The target is a VapC toxin family PIN domain ribonuclease from a Bryobacterales bacterium.

Target sequence: MVAVDTNVLVRFLVDDDPDQSRAARALFASEAVWIPKTVILETNWVLCSLFGLTDVEVARALSRLLSVENVQIEDSTAVGDALALVERGMELADALHLLSRPRDARFVSFDKQLVRRARRAGADRVEELR

Starting minibinder sequence: QRRRRRSASDDLIEVIIIVLEIQLRILERRAARNPDGPAGAARVEQIRALLADVRENGDPSLEEFEEFLDRYARQ

Predicted structure:
């Protein structure tokens, strides 16, 4: 089993350095790979900010990683649920914070748009702090 | 659930699909910025055709896929 950083995952997904990208894909094809959830979050930022992909496009791509048998993602249930909330209009960071909370915790934010998007996506116990 | 045994070729096919979808979206965005680039449109169509073929038939080798990326997906 190997753990990977953000650059390895980005090289796996994007072909912008051919030797490193080929090496990363060969690694994913031949090894059991473990990915930190913070690497998932950073990879989302890289793909959106540097490669111009939409949040939904990135969420779909990252969700397919959850289906690959030799790939394990830290806190995979919360990450998978967070990626599903992105497809319903949340930002990944907000969705991941929300899904990482203890069971029955209220989630509070000053951000009215976060609260509105979370409720519209079907999340409960999400509240504006006034 | 996900603990069913899968062949190495099934995992490789998922890897190829993920990468092709990312490359397709990147190239589509580049083509949208420069719509007068006919080489960009041709490459978008080549990747769409390969993605459709992989989804239907599921059998490119990793070497064939990397060779395709070397020639058509990068710029």
């Amino acid at each position: 089993m190997v753990a990977v950083d953000t650059n390895v995952l980005v090289r796996f997904l994007v072909d912008d350095d051919p030797d490193q990208s080929r090496a990363a894909r060969a690694l994913f094809a031949s090894e059991a790979v473990w990915i930190p959830k913070t690497v998932i979050l950073e990879t989302n930022w890289v793909l959106c900010s540097l490669f111009g992909l939409t949040d939904v496009e990135v969420a779909r791509a990252l969700s397919r990683l959850l289906s690959v048998e030799n790939v394990q993602i830290e806190d995979s249930t919360a990450v998978g649920d967070a990626l599903a909330l992105v497809e319903r209009g949340m930002e990944l960071a907000d969705a991941l914070h929300l899904l990482s909370r203890p069971r029955d915790a209220r989630f509070v934010s000053f951000d009215k748009q976060l609260v509105r998007r979370a409720r519209r996506a079907g999340a409960d116990r999400v509240e504006e702090l006034r | 659930q996900r603990r069913r045994r899968r062949s190495a070729s099934d995992d490789l096919i998922e890897v190829i699909i993920i990468v092709l979808e990312i490359q397709l979206r990147i190239l589509e965005r580049r083509a949208a910025r420069n719509p007068d680039g006919p080489a960009g449109a041709a490459r978008v169509e080549q990747i769409r055709a390969l993605l459709a073929d992989v989804r239907e038939n599921g059998d490119p080798s990793l070497e064939e896929f990397e060779e395709f990326l070397d020639r058509y997906a990068r710029q």

All structures and binding effects described here are computed, and only experiments could confirm them.

## Step 1: A73->S

The binder's A73 sits in the loop at the end of the chain and has no steady contact with the target. What does A73->S, which adds a hydroxyl, do for the starting design?

The swap is predicted to be neutral. S73 only grazes the target's D15, probably too lightly to matter, and the starting sequence remains the working design.

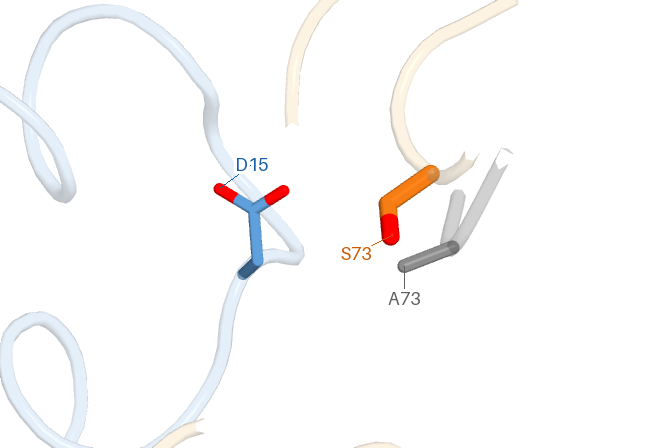
A73->S near the target's D15, with the old side chain in gray, the new one in orange and target residues in blue. Throughout, dashed lines are the polar contacts of just the one model drawn; only those that persist from model to model count as bonds in the text.

## Step 2: E66->K

In the binder's third helix, E66 lies against the target's R22 and forms a salt bridge with the target's R25. What happens when E66->K reverses its charge?

Predicted binding is weaker, and the binder can no longer be placed on the target with confidence. A likely cause is that lysine gives up the salt bridge and brings a positive charge to two arginines. E66 stays.

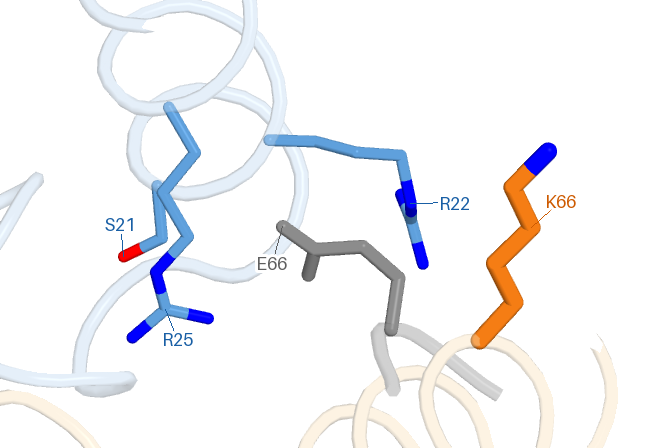
E66->K beside the target's S21, R22 and R25.

## Step 3: D11->E and L69->A

D11, in the binder's first helix, rests on the target's V68 and E69 and hydrogen-bonds to the E69 backbone, though the two acids share a charge. The binder's L69, in the third helix, touches the target's D15. How do D11->E and L69->A fare together?

The pair is computed to be unfavorable, and no reliable bound arrangement emerges. Glutamate keeps a negative charge near E69 and alanine offers less surface than leucine, but either swap could be responsible. Neither is kept.

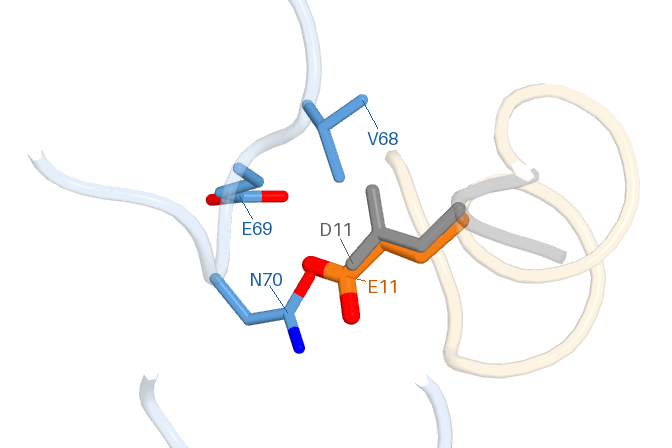
D11->E with the target's V68, E69 and N70.

## Step 4: D11->I and V15->L

The binder's D11 still sits by the target's V68 and E69, while V15, one helical turn along, touches the target's F12. What comes of combining D11->I with V15->L?

Predicted binding is stronger. I11 lies against the target's E69 and N70, and L15 reaches F12, F28 and V68, although the binder's E14 loses its salt bridge to the target's R64. Removing a repulsive charge and filling a hydrophobic patch are both plausible contributions, and this step cannot separate them. Both swaps enter the working design.

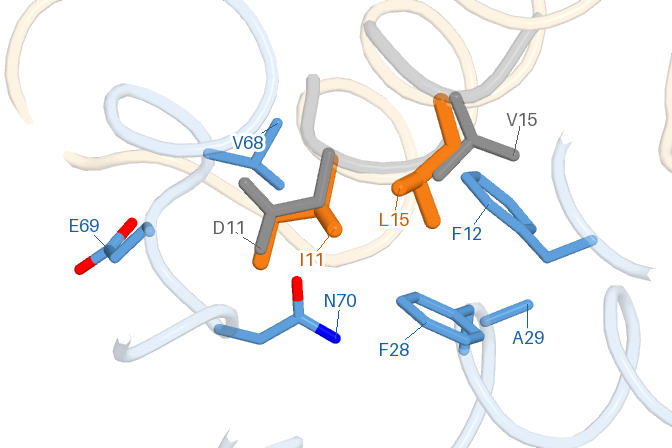
D11->I and V15->L among the target's F12, F28, A29, V68, E69 and N70.

## Step 5: E66->M

The binder's E66 touches the target's R22 and pairs its charge with the target's R25. How does an uncharged, flexible side chain, E66->M, compare?

The predicted effect is positive. M66 nestles against the target's R22, R25 and A26, and the binder's L12 and F65 now touch the target's A29. Arginine has a long hydrocarbon stem, so methionine can probably repay the lost salt bridge with nonpolar contact while avoiding the repulsion that lysine would bring. M66 is carried forward.

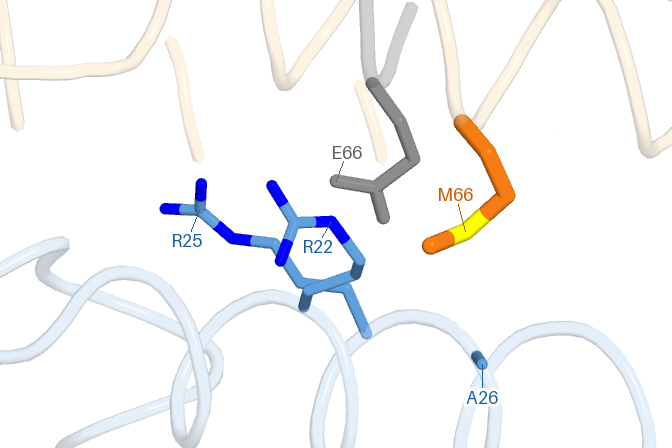
E66->M by the target's R22, R25 and A26, with the old binder laid onto the new pose.

## Step 6: A8->Q

A8, near the start of the binder's first helix, makes no lasting contact with the target. Does the longer, polar side chain of A8->Q change anything?

This swap is predicted to be beneficial and joins the working design. Q8 just brushes the target's A29, and farther along the helix the binder's R29 gains contact with the target's L53. These small changes do not clearly explain the gain.

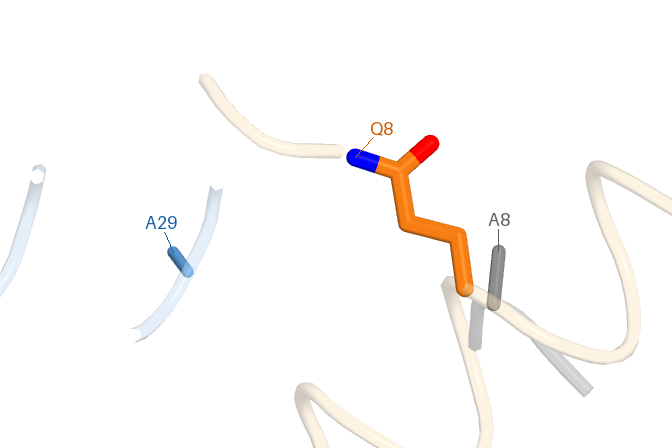
A8->Q near the target's A29.

## Step 7: V19->I

The binder's V19, in the first helix, rests on the target's F12. What is the effect of one extra carbon, V19->I?

Predicted binding is about the same. I19 keeps F12 and also reaches the target's R25, while the binder's M66 loses touch with that arginine. One contact may simply replace another, and V19 stays.

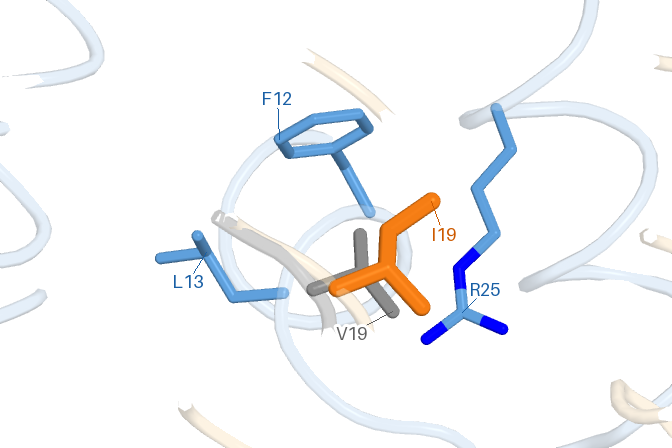
V19->I with the target's F12, L13 and R25.

## Step 8: S7->T

S7, in the loop before the binder's first helix, hydrogen-bonds to the target's E69. Threonine also has a hydroxyl, along with a methyl branch, so how does S7->T do?

The predicted effect is negligible. T7 drops the hydrogen bond and only skims E69, while the binder's R74 gains a salt bridge with the target's D15. The changes may offset each other, or the exposed hydrogen bond may be worth little. The working design keeps S7.

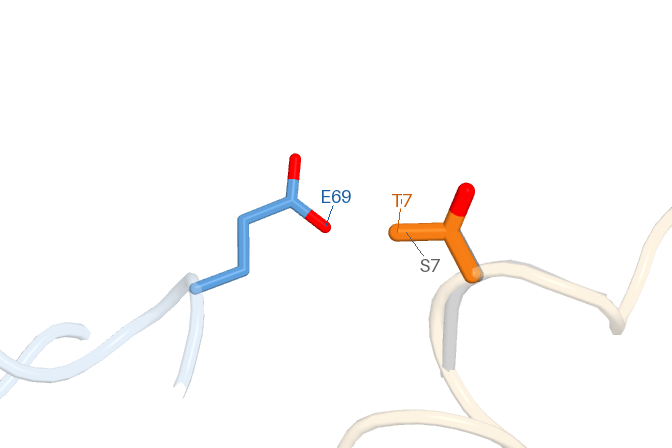
S7->T beside the target's E69.

## Step 9: F65->P

In the binder's third helix, F65 lays its ring against the target's R25 and A29. What follows from F65->P?

Predicted binding is much weaker. P65 has no steady contact with the target, and the binder's neighboring M66 comes away from the target's R22. Losing the ring probably accounts for much of this, and proline, which lacks a backbone NH, may also disturb the helix. The swap is discarded.

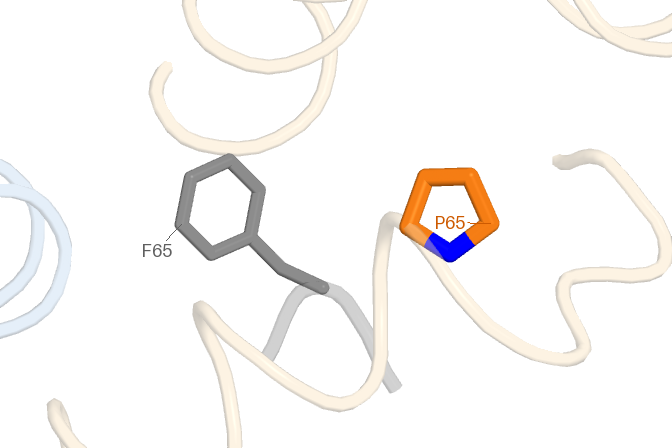
F65->P, with the old binder laid onto the new pose and no target residue close enough to be drawn.

## Step 10: R74->V

R74, in the binder's tail, sits close to the target's R22, which is also positively charged. How does the design respond to R74->V?

The swap is predicted to be deleterious, even though the like-charge pairing disappears and the V74 backbone hydrogen-bonds to the target's D15. The contacts do not explain the loss, though arginine's intermittent salt bridge with D15 in other models may be a clue. R74 is retained.

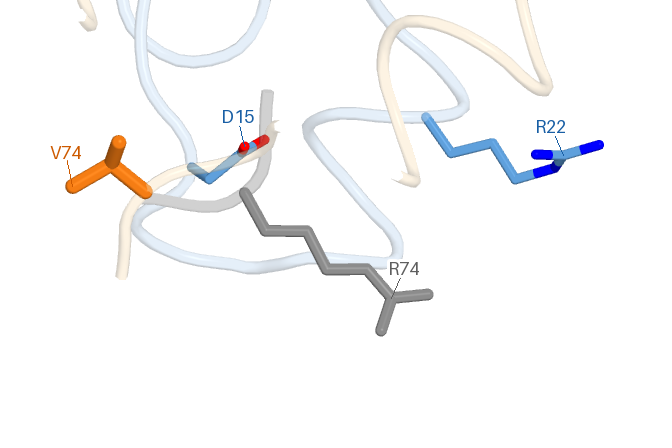
R74->V with the target's D15 and R22.

## Step 11: F65->Y

The ring of the binder's F65 covers the target's R25 and A29. What happens when F65->Y puts a hydroxyl on it?

This change is computed to be favorable. Y65 keeps both contacts and hydrogen-bonds to the backbone of the target's R25, and the binder's L15 now reaches the target's A29. Tyrosine seems to preserve the fit of the ring while adding a polar anchor. Y65 becomes part of the working design.

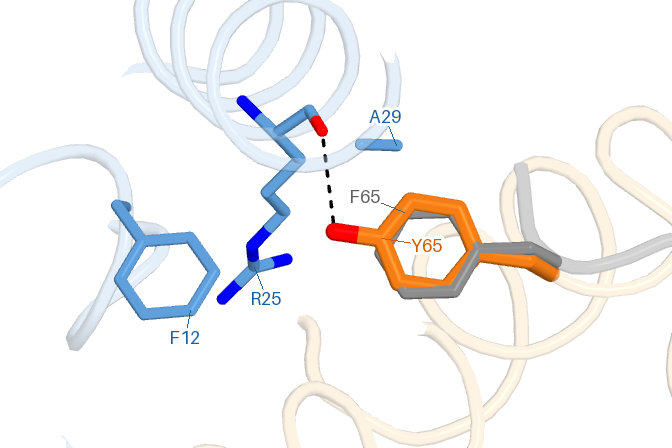
F65->Y against the target's F12, R25 and A29.

## Step 12: V19->I

The binder's V19 still touches the target's F12, and the working design now carries Y65. What does V19->I do in this setting?

The predicted effect is strongly negative. As before, I19 touches the target's F12 and R25, but the binder's Q75 loses its contacts with the target's V14 and D15. The starting points of steps 7 and 12 differ only at position 65, so isoleucine and tyrosine may compete for room near the target's R25, although the contacts do not establish this. V19 stays.

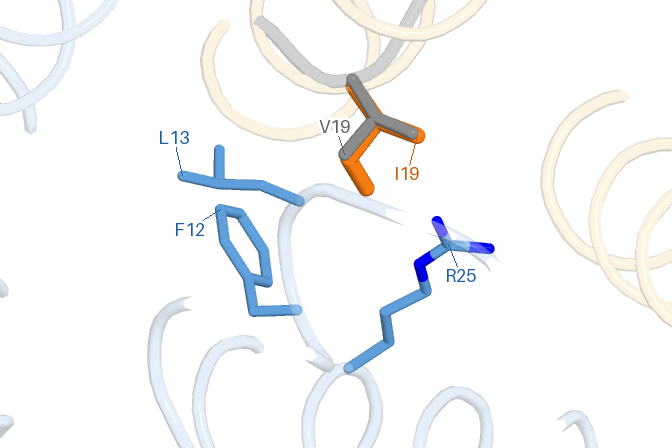
V19->I in the Y65 design, with the target's F12, L13 and R25.

## Step 13: Y65->S

The binder's Y65 contacts the target's R25 and A29 and hydrogen-bonds to that arginine's backbone. How does Y65->S, a hydroxyl without the ring, compare?

The swap is computed to be highly unfavorable. S65 makes no steady contact, and the binder's L15, I17 and M66 lose the target's A29, R64 and R22, respectively. As with proline, the missing ring is the likely cause, since serine is too short to deliver its hydroxyl to the same spot. Y65 is kept.

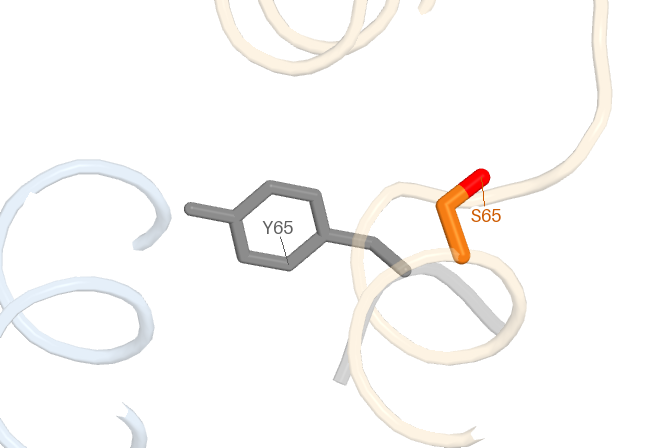
Y65->S, with the old binder laid onto the new pose and no target residue near enough to be drawn.

## Step 14: R25->Y

The binder's own R25, in the first helix, leans on the target's E57. What does exchanging its charge for an aromatic ring, R25->Y, bring?

Predicted binding hardly changes. Y25 touches the target's E57 and L53, but the binder's R29 stops resting on the target's G52, and the binder's E28 ends up near the like-charged E57. Gains and losses appear to balance, and the arginine stays.

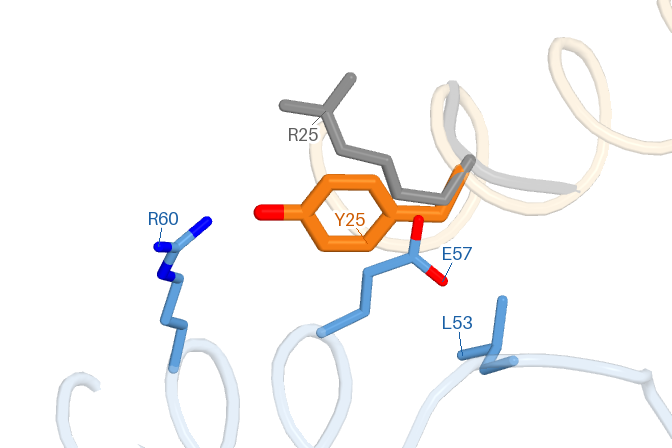
The binder's R25->Y with the target's L53, E57 and R60.

## Step 15: L15->G

The binder's L15 sits among the target's F12, F28, A29 and V68. What happens when L15->G removes the side chain?

Predicted binding is far weaker. G15 is left with a faint touch on F12, and the binder's Y65 loses both its hydrogen bond and its contact with the target's A29. Glycine probably leaves the hydrophobic patch unfilled and may loosen the first helix as well. L15 remains.

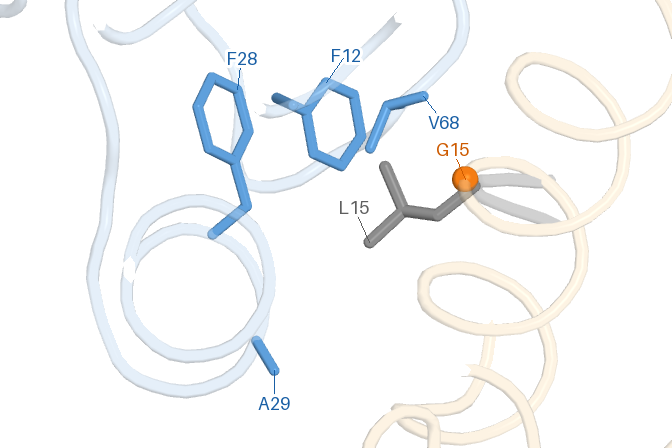
L15->G amid the target's F12, F28, A29 and V68.

## Step 16: L62->W

L62, in the binder's third helix, only brushes the target's A29. How does the much larger side chain of L62->W fare?

It is predicted to be strongly deleterious. W62 does lie against the target's R25 and A29, but the binder's Y65 loses its hydrogen bond, L15 loses the target's A29 and I17 loses the target's R64. The bulky ring seems to intrude on a surface that is already well covered. The working design keeps L62.

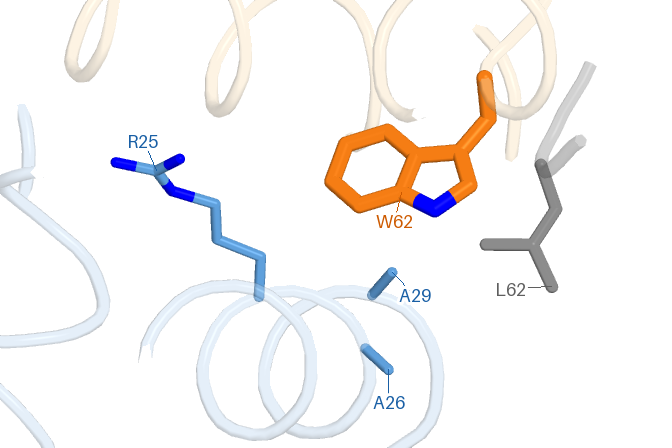
L62->W with the target's R25, A26 and A29.

## Step 17: L69->F

The binder's L69 now rests on the target's R25. What does an aromatic replacement, L69->F, do here?

The predicted effect is negative. F69 touches the same arginine, while the binder's M66 loses contact with it and the binder's Q75 leaves the target's V14. The rigid ring may displace its neighbors for little in return. L69 stays.

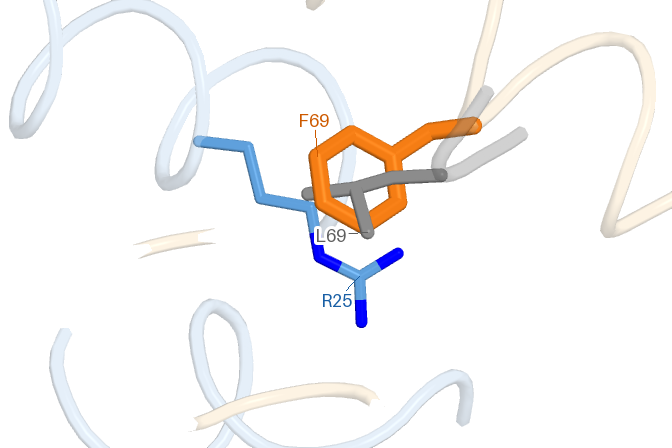
L69->F beside the target's R25.

## What the target favors

The best design is the one reached in step 11, carrying A8->Q, D11->I, V15->L, F65->Y and E66->M. Its predicted binding is much stronger than that of the starting design, and its interface is modelled with confidence.

Final sequence: QRRRRRSQSDILIELIIIVLEIQLRILERRAARNPDGPAGAARVEQIRALLADVRENGDPSLEEYMEFLDRYARQ

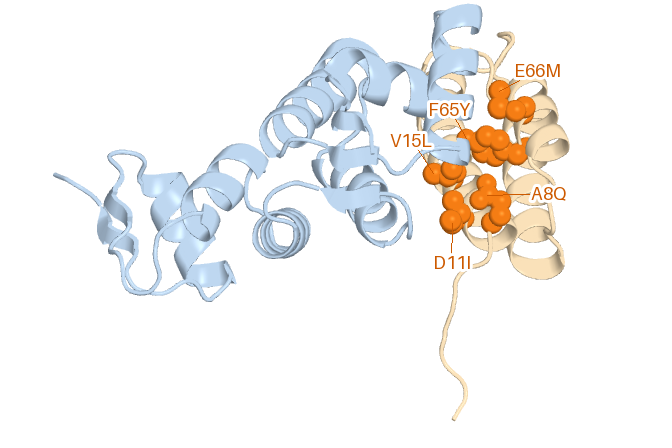
The final complex, with the target in pale blue, the binder in pale orange and the side chains that differ from the start as orange spheres.

On the binder's first helix, the predictions favor leucine at 15 to fill the patch formed by the target's F12, F28, A29 and V68, together with uncharged isoleucine at 11 beside the target's E69. Glutamine is favored at 8, where the final model shows a hydrogen bond to the backbone of the target's A29. The binder's I18, I22 and I26 extend the nonpolar face, and its R29 forms a salt bridge with the target's E57, though none of these was varied.

On the third helix, the predictions favor an aromatic ring at 65, with tyrosine preferred for its apparent ability to both cover and hydrogen-bond to the target's R25. Methionine suits position 66, along the stems of the target's R22 and R25. In the tail, arginine is preferred to valine at 74.

The predictions disfavor a positive charge at binder position 66 and the loss of the large side chains at 15 or 65. They also disfavor extra bulk around the target's R25, whether from tryptophan at 62, phenylalanine at 69 or, once Y65 is present, isoleucine at 19.